# Tuning a minibinder against a DUF3237 family protein

The starting design is a 76-residue minibinder that lays its N-terminal loop and first helix against a DUF3237 family protein from the Bacteroidota/Chlorobiota group. All structures and outcomes here are computed predictions, untested by experiment.

Target: METITKSLDINSAVKHLFDEEISLTGITEFGISWEDLISGNVVLPPQGTRFNIAFEGKVFGEKINGDIKGVDYLYVRSDGKFELNIQASILTDDGVMIHIQESGVSSPNPDGTAKLNLNLSFLTNSQEYNWLNQKQIWAVGIVDMVQGNVSMKCYTN

Starting design: NPPFLDLSRDQLIRIMAGYIRYLAEQAGIKSPSDLLDGGGEDSSPKFRRMVKKLQKRFPEFSEEEIAEIIREVLSQ

Target residues are always identified as such; all others belong to the binder. In the loop, F4 rests on target L24 through I27 and G148, L5 on target W34, and L7 on target E35. In helix 1, Q11 meets target E35, R14 forms salt bridges with target E35 and D36, and I15 touches target E35, I38 and V146. Y19 covers target P110 and D111, with Y22 also on the proline. From helix 3, R57 hydrogen-bonds to the backbone of target D111 and pairs with target D144.

Each step alters the parent, the best design so far, and only improvements carry forward.

## Helix 1 and the surrounding loops

Is Q11S predicted to hurt or help binding? It helps, giving a new parent. Glutamine only leans on target E35, whereas serine hydrogen-bonds to it, as does S8 now through both backbone and side chain. The shorter residue probably lets the carboxylate settle at the start of helix 1. L7 also gains target I38, although R14 loses target D36 and I15 loses target V146.

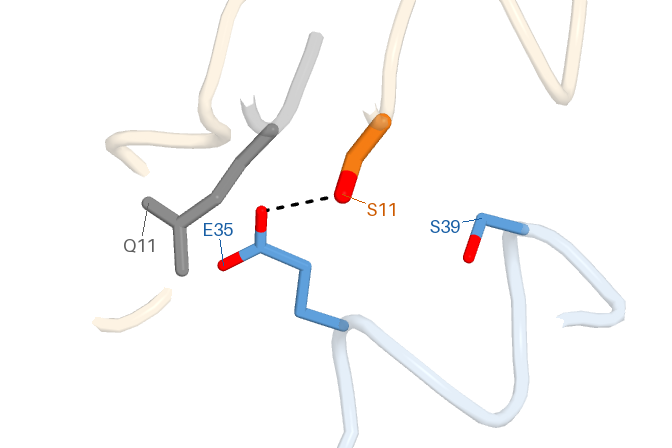
Q11S beside target E35 and S39, with the old side chain gray, the new one orange and target residues blue. Throughout, dashed lines are the polar contacts of just the one model drawn; the text counts only contacts that most of the models share.

Would I15T be expected to hold the target more firmly than the parent does? No, far less firmly. The parent's isoleucine sits against target I38 and S39, which threonine only grazes. A smaller, more polar side chain seems to cover this patch poorly.

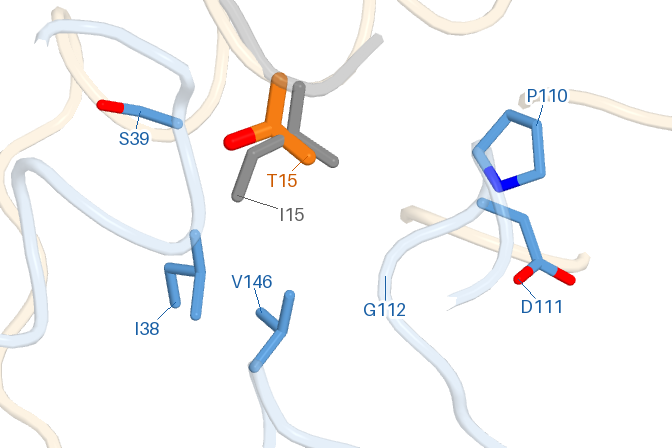
I15T near target I38, S39 and V146.

How should the variant with L5V, R14T and Y19M rank in predicted binding? Far below the parent. There, L5 touches target Q147 and G148, R14 target S39 and N41, and Y19 target P110 and D111. All three side chains shrink and the variant cannot be placed reliably, but no single substitution can be blamed.

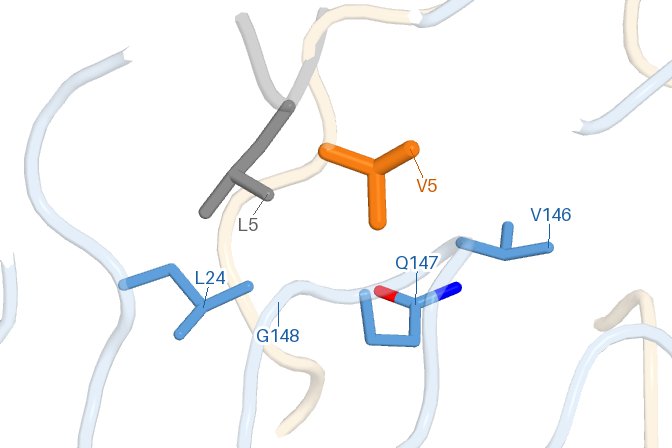
L5V laid onto the parent's pose, near target L24, Q147 and G148.

Relative to the parent, is D37N modelled as a tighter or looser binder? Neither; it is about the same and is not kept. Neither aspartate nor asparagine makes steady target contact from this loop, so the charge appears to matter little.

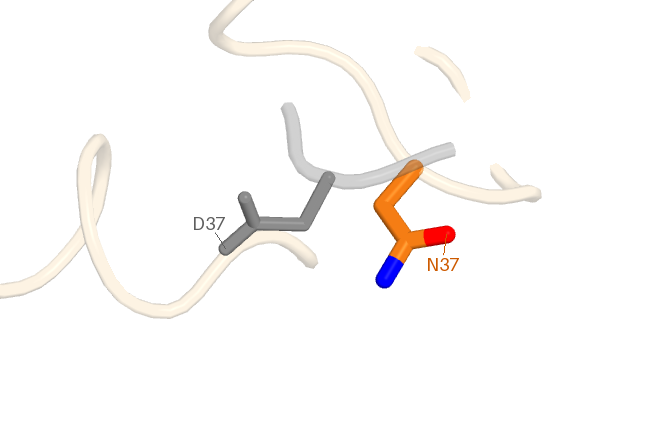
D37N, with no target residue close enough to draw.

Are L7I, R14Q and I15Y predicted to hurt or help? They hurt badly. The parent's L7 nestles against target E35, I38 and V146, with I15 and R14 along target I38, S39 and N41. The variant has no dependable placement. Tyrosine might crowd the target's helix, though its effect is not isolated.

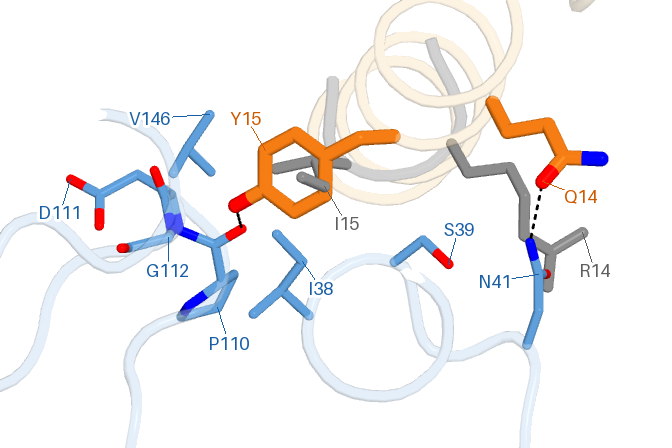
I15Y and R14Q near target I38, S39 and N41.

Does Y19H give a firmer predicted hold? No, a much weaker one. Tyrosine spans target P110 and D111, while histidine keeps only the aspartate. Aromatic rings stack well on proline, and the smaller, more polar imidazole probably forfeits that benefit.

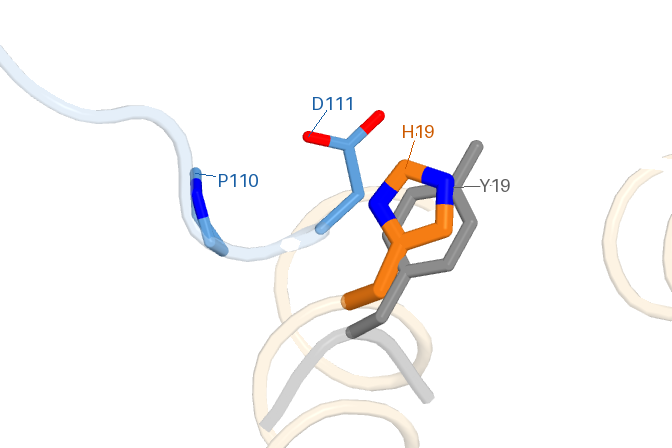
Y19H beside target P110 and D111.

## Across the binding face

Where do F4Y, R57Q and F58W together rank in predicted binding? Far below the parent, with no trustworthy pose. F4 had rested on target L24, G26 and I27, while F58 only brushed target D111. A hydroxyl may suit the F4 patch poorly, and glutamine cannot reproduce the R57 salt bridge to target D144, but these effects cannot be separated.

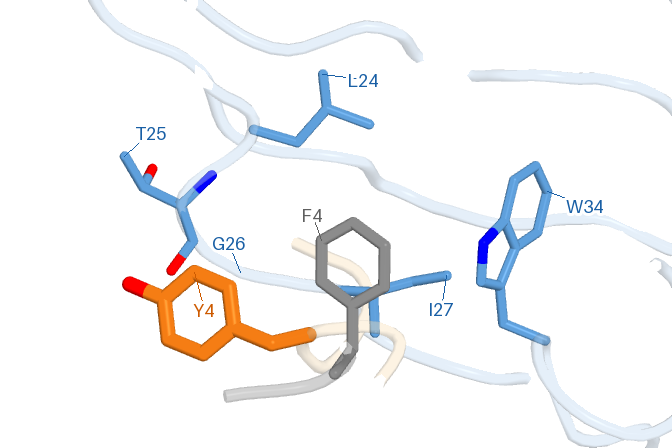
F4Y laid onto the parent's pose, near target L24, I27 and W34.

Should F4R, S8E and F58N be expected to tighten or loosen binding? They loosen it greatly, leaving the placement uncertain. Arginine brings charge to the greasy site at target L24 and I27, and glutamate puts a like charge where S8 bonded to target E35. Either could outweigh changing the lightly engaged F58.

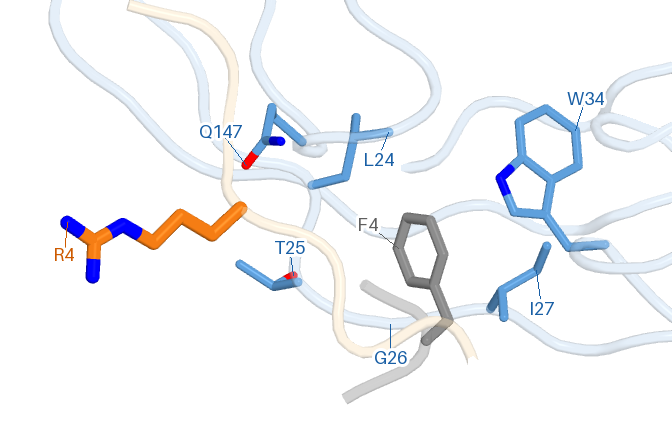
F4R laid onto the parent's pose, near target L24, I27 and W34.

Is S11R predicted to hurt or help? It hurts severely. Arginine might seem a natural partner for target E35, yet it replaces serine's hydrogen bond and no reliable complex emerges. Since serine also outperforms glutamine, small size appears to matter more here than complementary charge.

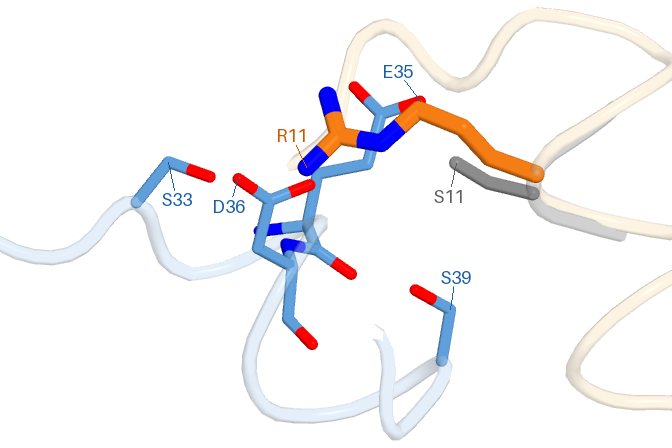
S11R laid onto the parent's pose, near target E35, D36 and S39.

Do R14Y, Y22E and E60Y make the modelled grip firmer? No, far weaker, and the binder finds no clear position. R14 had touched target S39 and N41, while E60 had no steady partner. Replacing the Y22 ring on target P110 with an acid, near target D111, is one plausible cause.

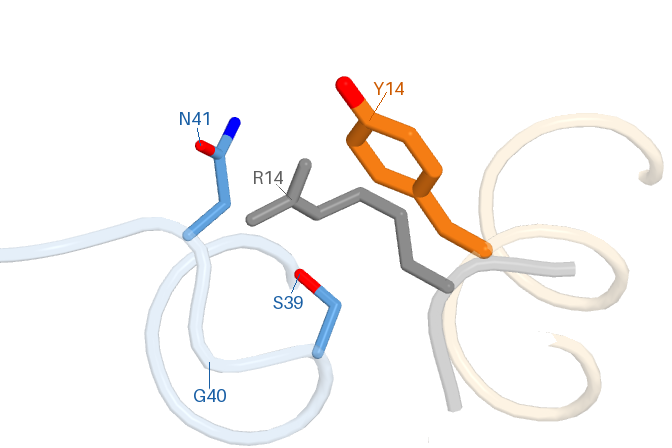
R14Y beside target S39, G40 and N41.

How does the variant with I15L, Y19M and E60W rank in computed binding? Far below the parent. It alters the contacts of I15 with target I38 and S39 and of Y19 with target P110 and D111. Losing the tyrosine ring would echo Y19H, but without a credible pose the cause stays open.

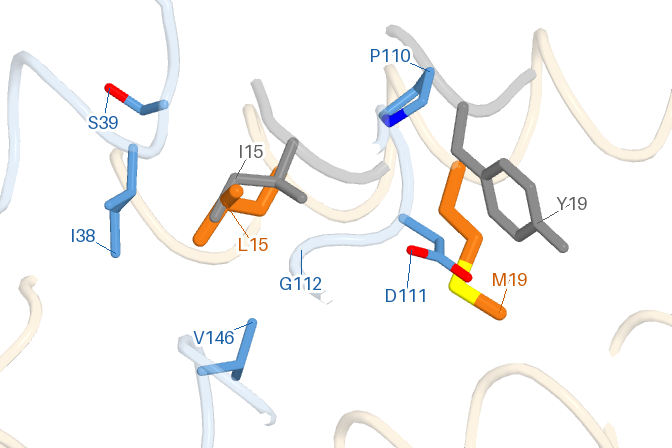
I15L and Y19M near target I38, S39, P110 and D111.

With S11G, Y19W and E60I, is predicted binding tighter or looser? Much looser. Tryptophan still covers target P110 and D111, and position 60 remains unengaged. However, the S11 and S8 hydrogen bonds to target E35 vanish, and L7 leaves target I38. Those losses may explain the drop, despite a regained salt bridge from R14 to target E35.

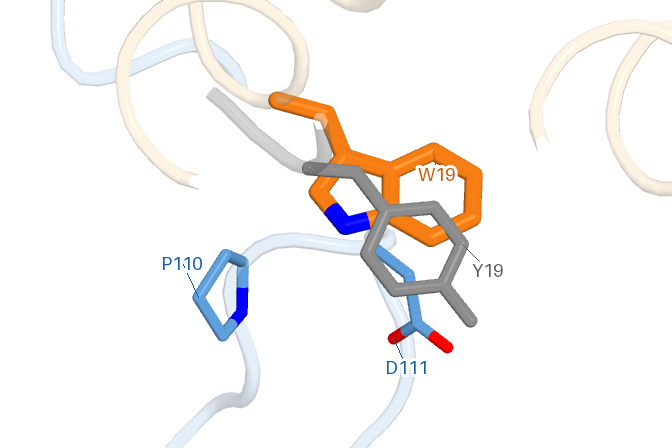
Y19W beside target P110 and D111.

Are R14G, Y22E and R57H expected to hurt or help? They hurt greatly, and no convincing pose remains. Glycine removes the side chain lying on target S39 and N41, glutamate removes the ring on target P110, and histidine, short and mostly neutral, is an unlikely salt-bridge partner for target D144. Any of these could contribute.

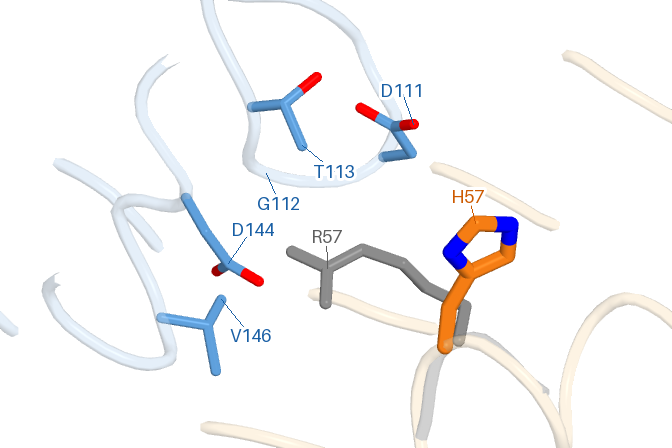
R57H laid onto the parent's pose, near target D111 and D144.

## The N-terminal loop and its partners at the interface

Do P2R, I15L and Y22W leave the target more firmly bound in the prediction? Yes, and all three enter the parent. Proline had no steady contact, whereas R2 pairs backbones with target I27 and forms a salt bridge to target E29. F4 adds a backbone bond to target T25, suggesting that the loop now runs along the target's strand, helped by an amide hydrogen that proline lacks. L15 keeps target I38 and trades target S39 for G112, while W22 stays on target P110. The credit belongs to the set.

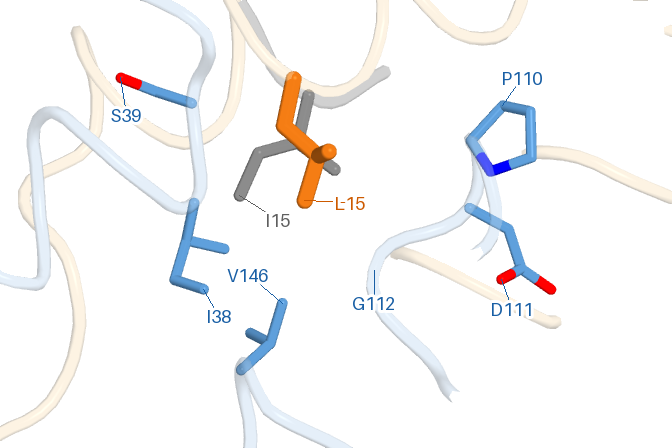
I15L near target I38, S39 and G112.

Where does the variant with N1S, D6K and L7F rank in predicted binding? Above the parent, which it replaces. F7 retains leucine's contacts with target E35, I38 and V146 and adds target W34, plausibly filling this hydrophobic site better. E60 also gains a hydrogen bond to target Q147. Position 1 loses its bond to target T28, and position 6 still only skims target E35, so F7 is the likeliest contributor, though unproven.

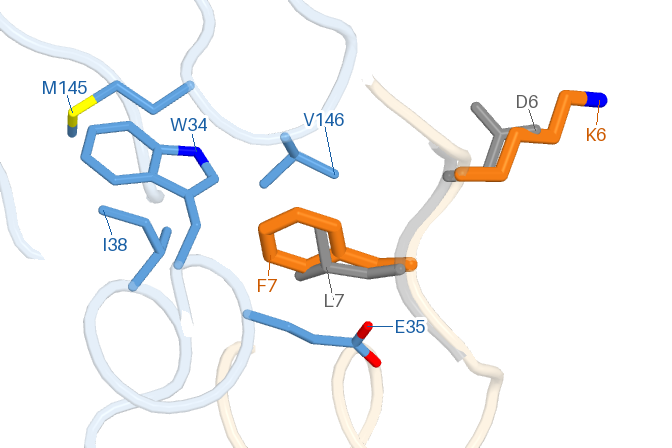
L7F and D6K near target W34, E35, I38 and V146.

Is the variant with F4M, F7A and S8D modelled as tighter or looser? Far looser. Methionine preserves the backbone bond to target T25 and much of the packing, but alanine all but empties the F7 site. Aspartate loses target E35, perhaps through repulsion, and the S11 hydrogen bond goes too.

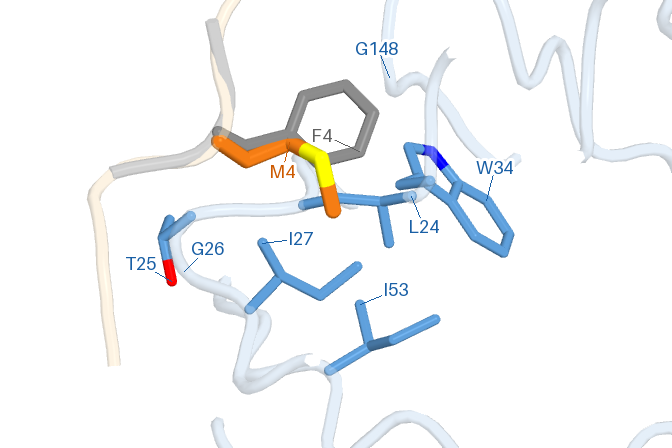
F4M near target L24, T25, I27 and W34.

Are K6N, F7Y and E60I predicted to hurt or help? They hurt. Tyrosine keeps the ring's contacts and adds hydrogen bonds to target W34 and the backbone of target M145, while position 6 stays marginal. However, I60 cannot hydrogen-bond to target Q147, and L15 loses target D111 and G112. The new bonds may not repay those losses and the cost of stripping water from a hydroxyl.

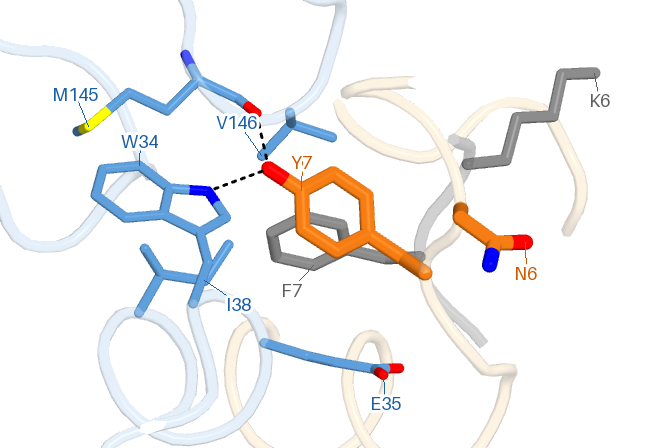
F7Y and K6N near target W34, E35 and M145.

## The middle of helix 1 and helix 3

Would L12M, L15S and R57W be expected to hold the target more firmly? No, far less firmly. The binder shifts: M12 meets target Q147, S15 bonds to target D111 and D144, and W57 lies on target D144 and N149 through S151. These contacts apparently cannot replace leucine's packing, arginine's salt bridge and the serine bonds to target E35.

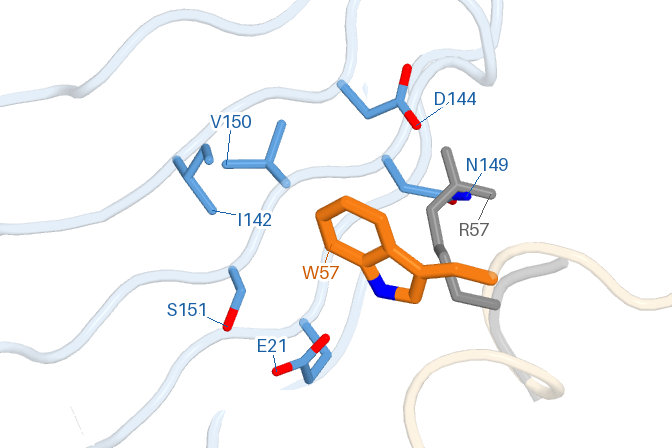
R57W near target D144, N149 and S151, with the parent laid onto the new pose.

How should the variant with S1N, R14Q and L15G rank in predicted binding? Far below the parent. N1 bonds to target T28, but Q14 scarcely reaches target N41, and glycine gives up leucine's packing on target S39, D111 and G112. F7 also slips off target W34 and I38, suggesting that these neighbouring contacts support one another.

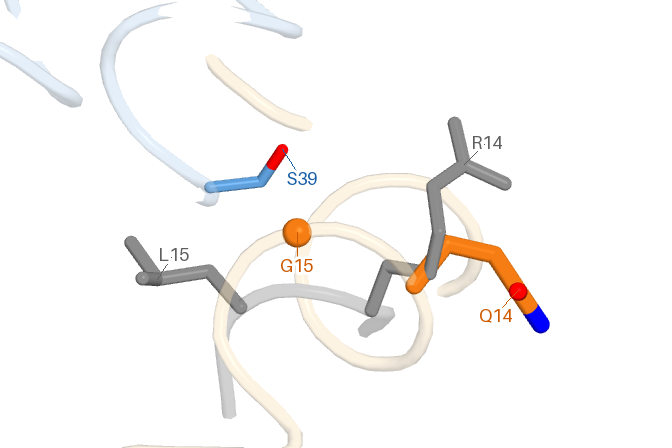
L15G and R14Q near target S39, with the parent laid onto the new pose.

## The whole interface

The best design carries N1S, P2R, D6K, L7F, Q11S, I15L and Y22W. It is predicted to bind far better than the start, with a confidently modelled interface.

Final design: SRPFLKFSRDSLIRLMAGYIRWLAEQAGIKSPSDLLDGGGEDSSPKFRRMVKKLQKRFPEFSEEEIAEIIREVLSQ

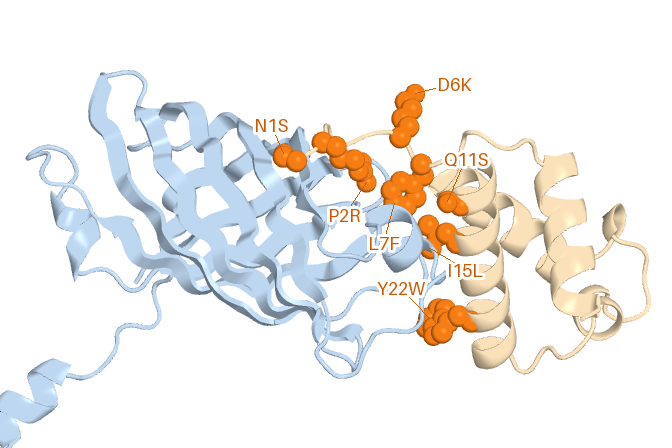
The final complex, with the target pale blue, the binder pale orange and side chains that differ from the start as orange spheres.

The predictions favor a loop that pairs backbones with target T25 and I27, with R2 reaching target E29 and phenylalanines at 4 and 7 against target W34 and its hydrophobic neighbours. They favor small hydrogen-bond donors at 8 and 11 for target E35, a medium aliphatic side chain at 15, and tyrosine at 19 with another aromatic ring at 22 over target P110. R57 and E60 add polar links to target D111, D144 and Q147.

Single substitutions argue most directly against a long side chain at 11, threonine at 15 and histidine at 19. Combined substitutions suggest, less certainly, avoiding acids at 8 and 22, charge at 4, tiny side chains at 7 and 15, and the loss of arginine at 57.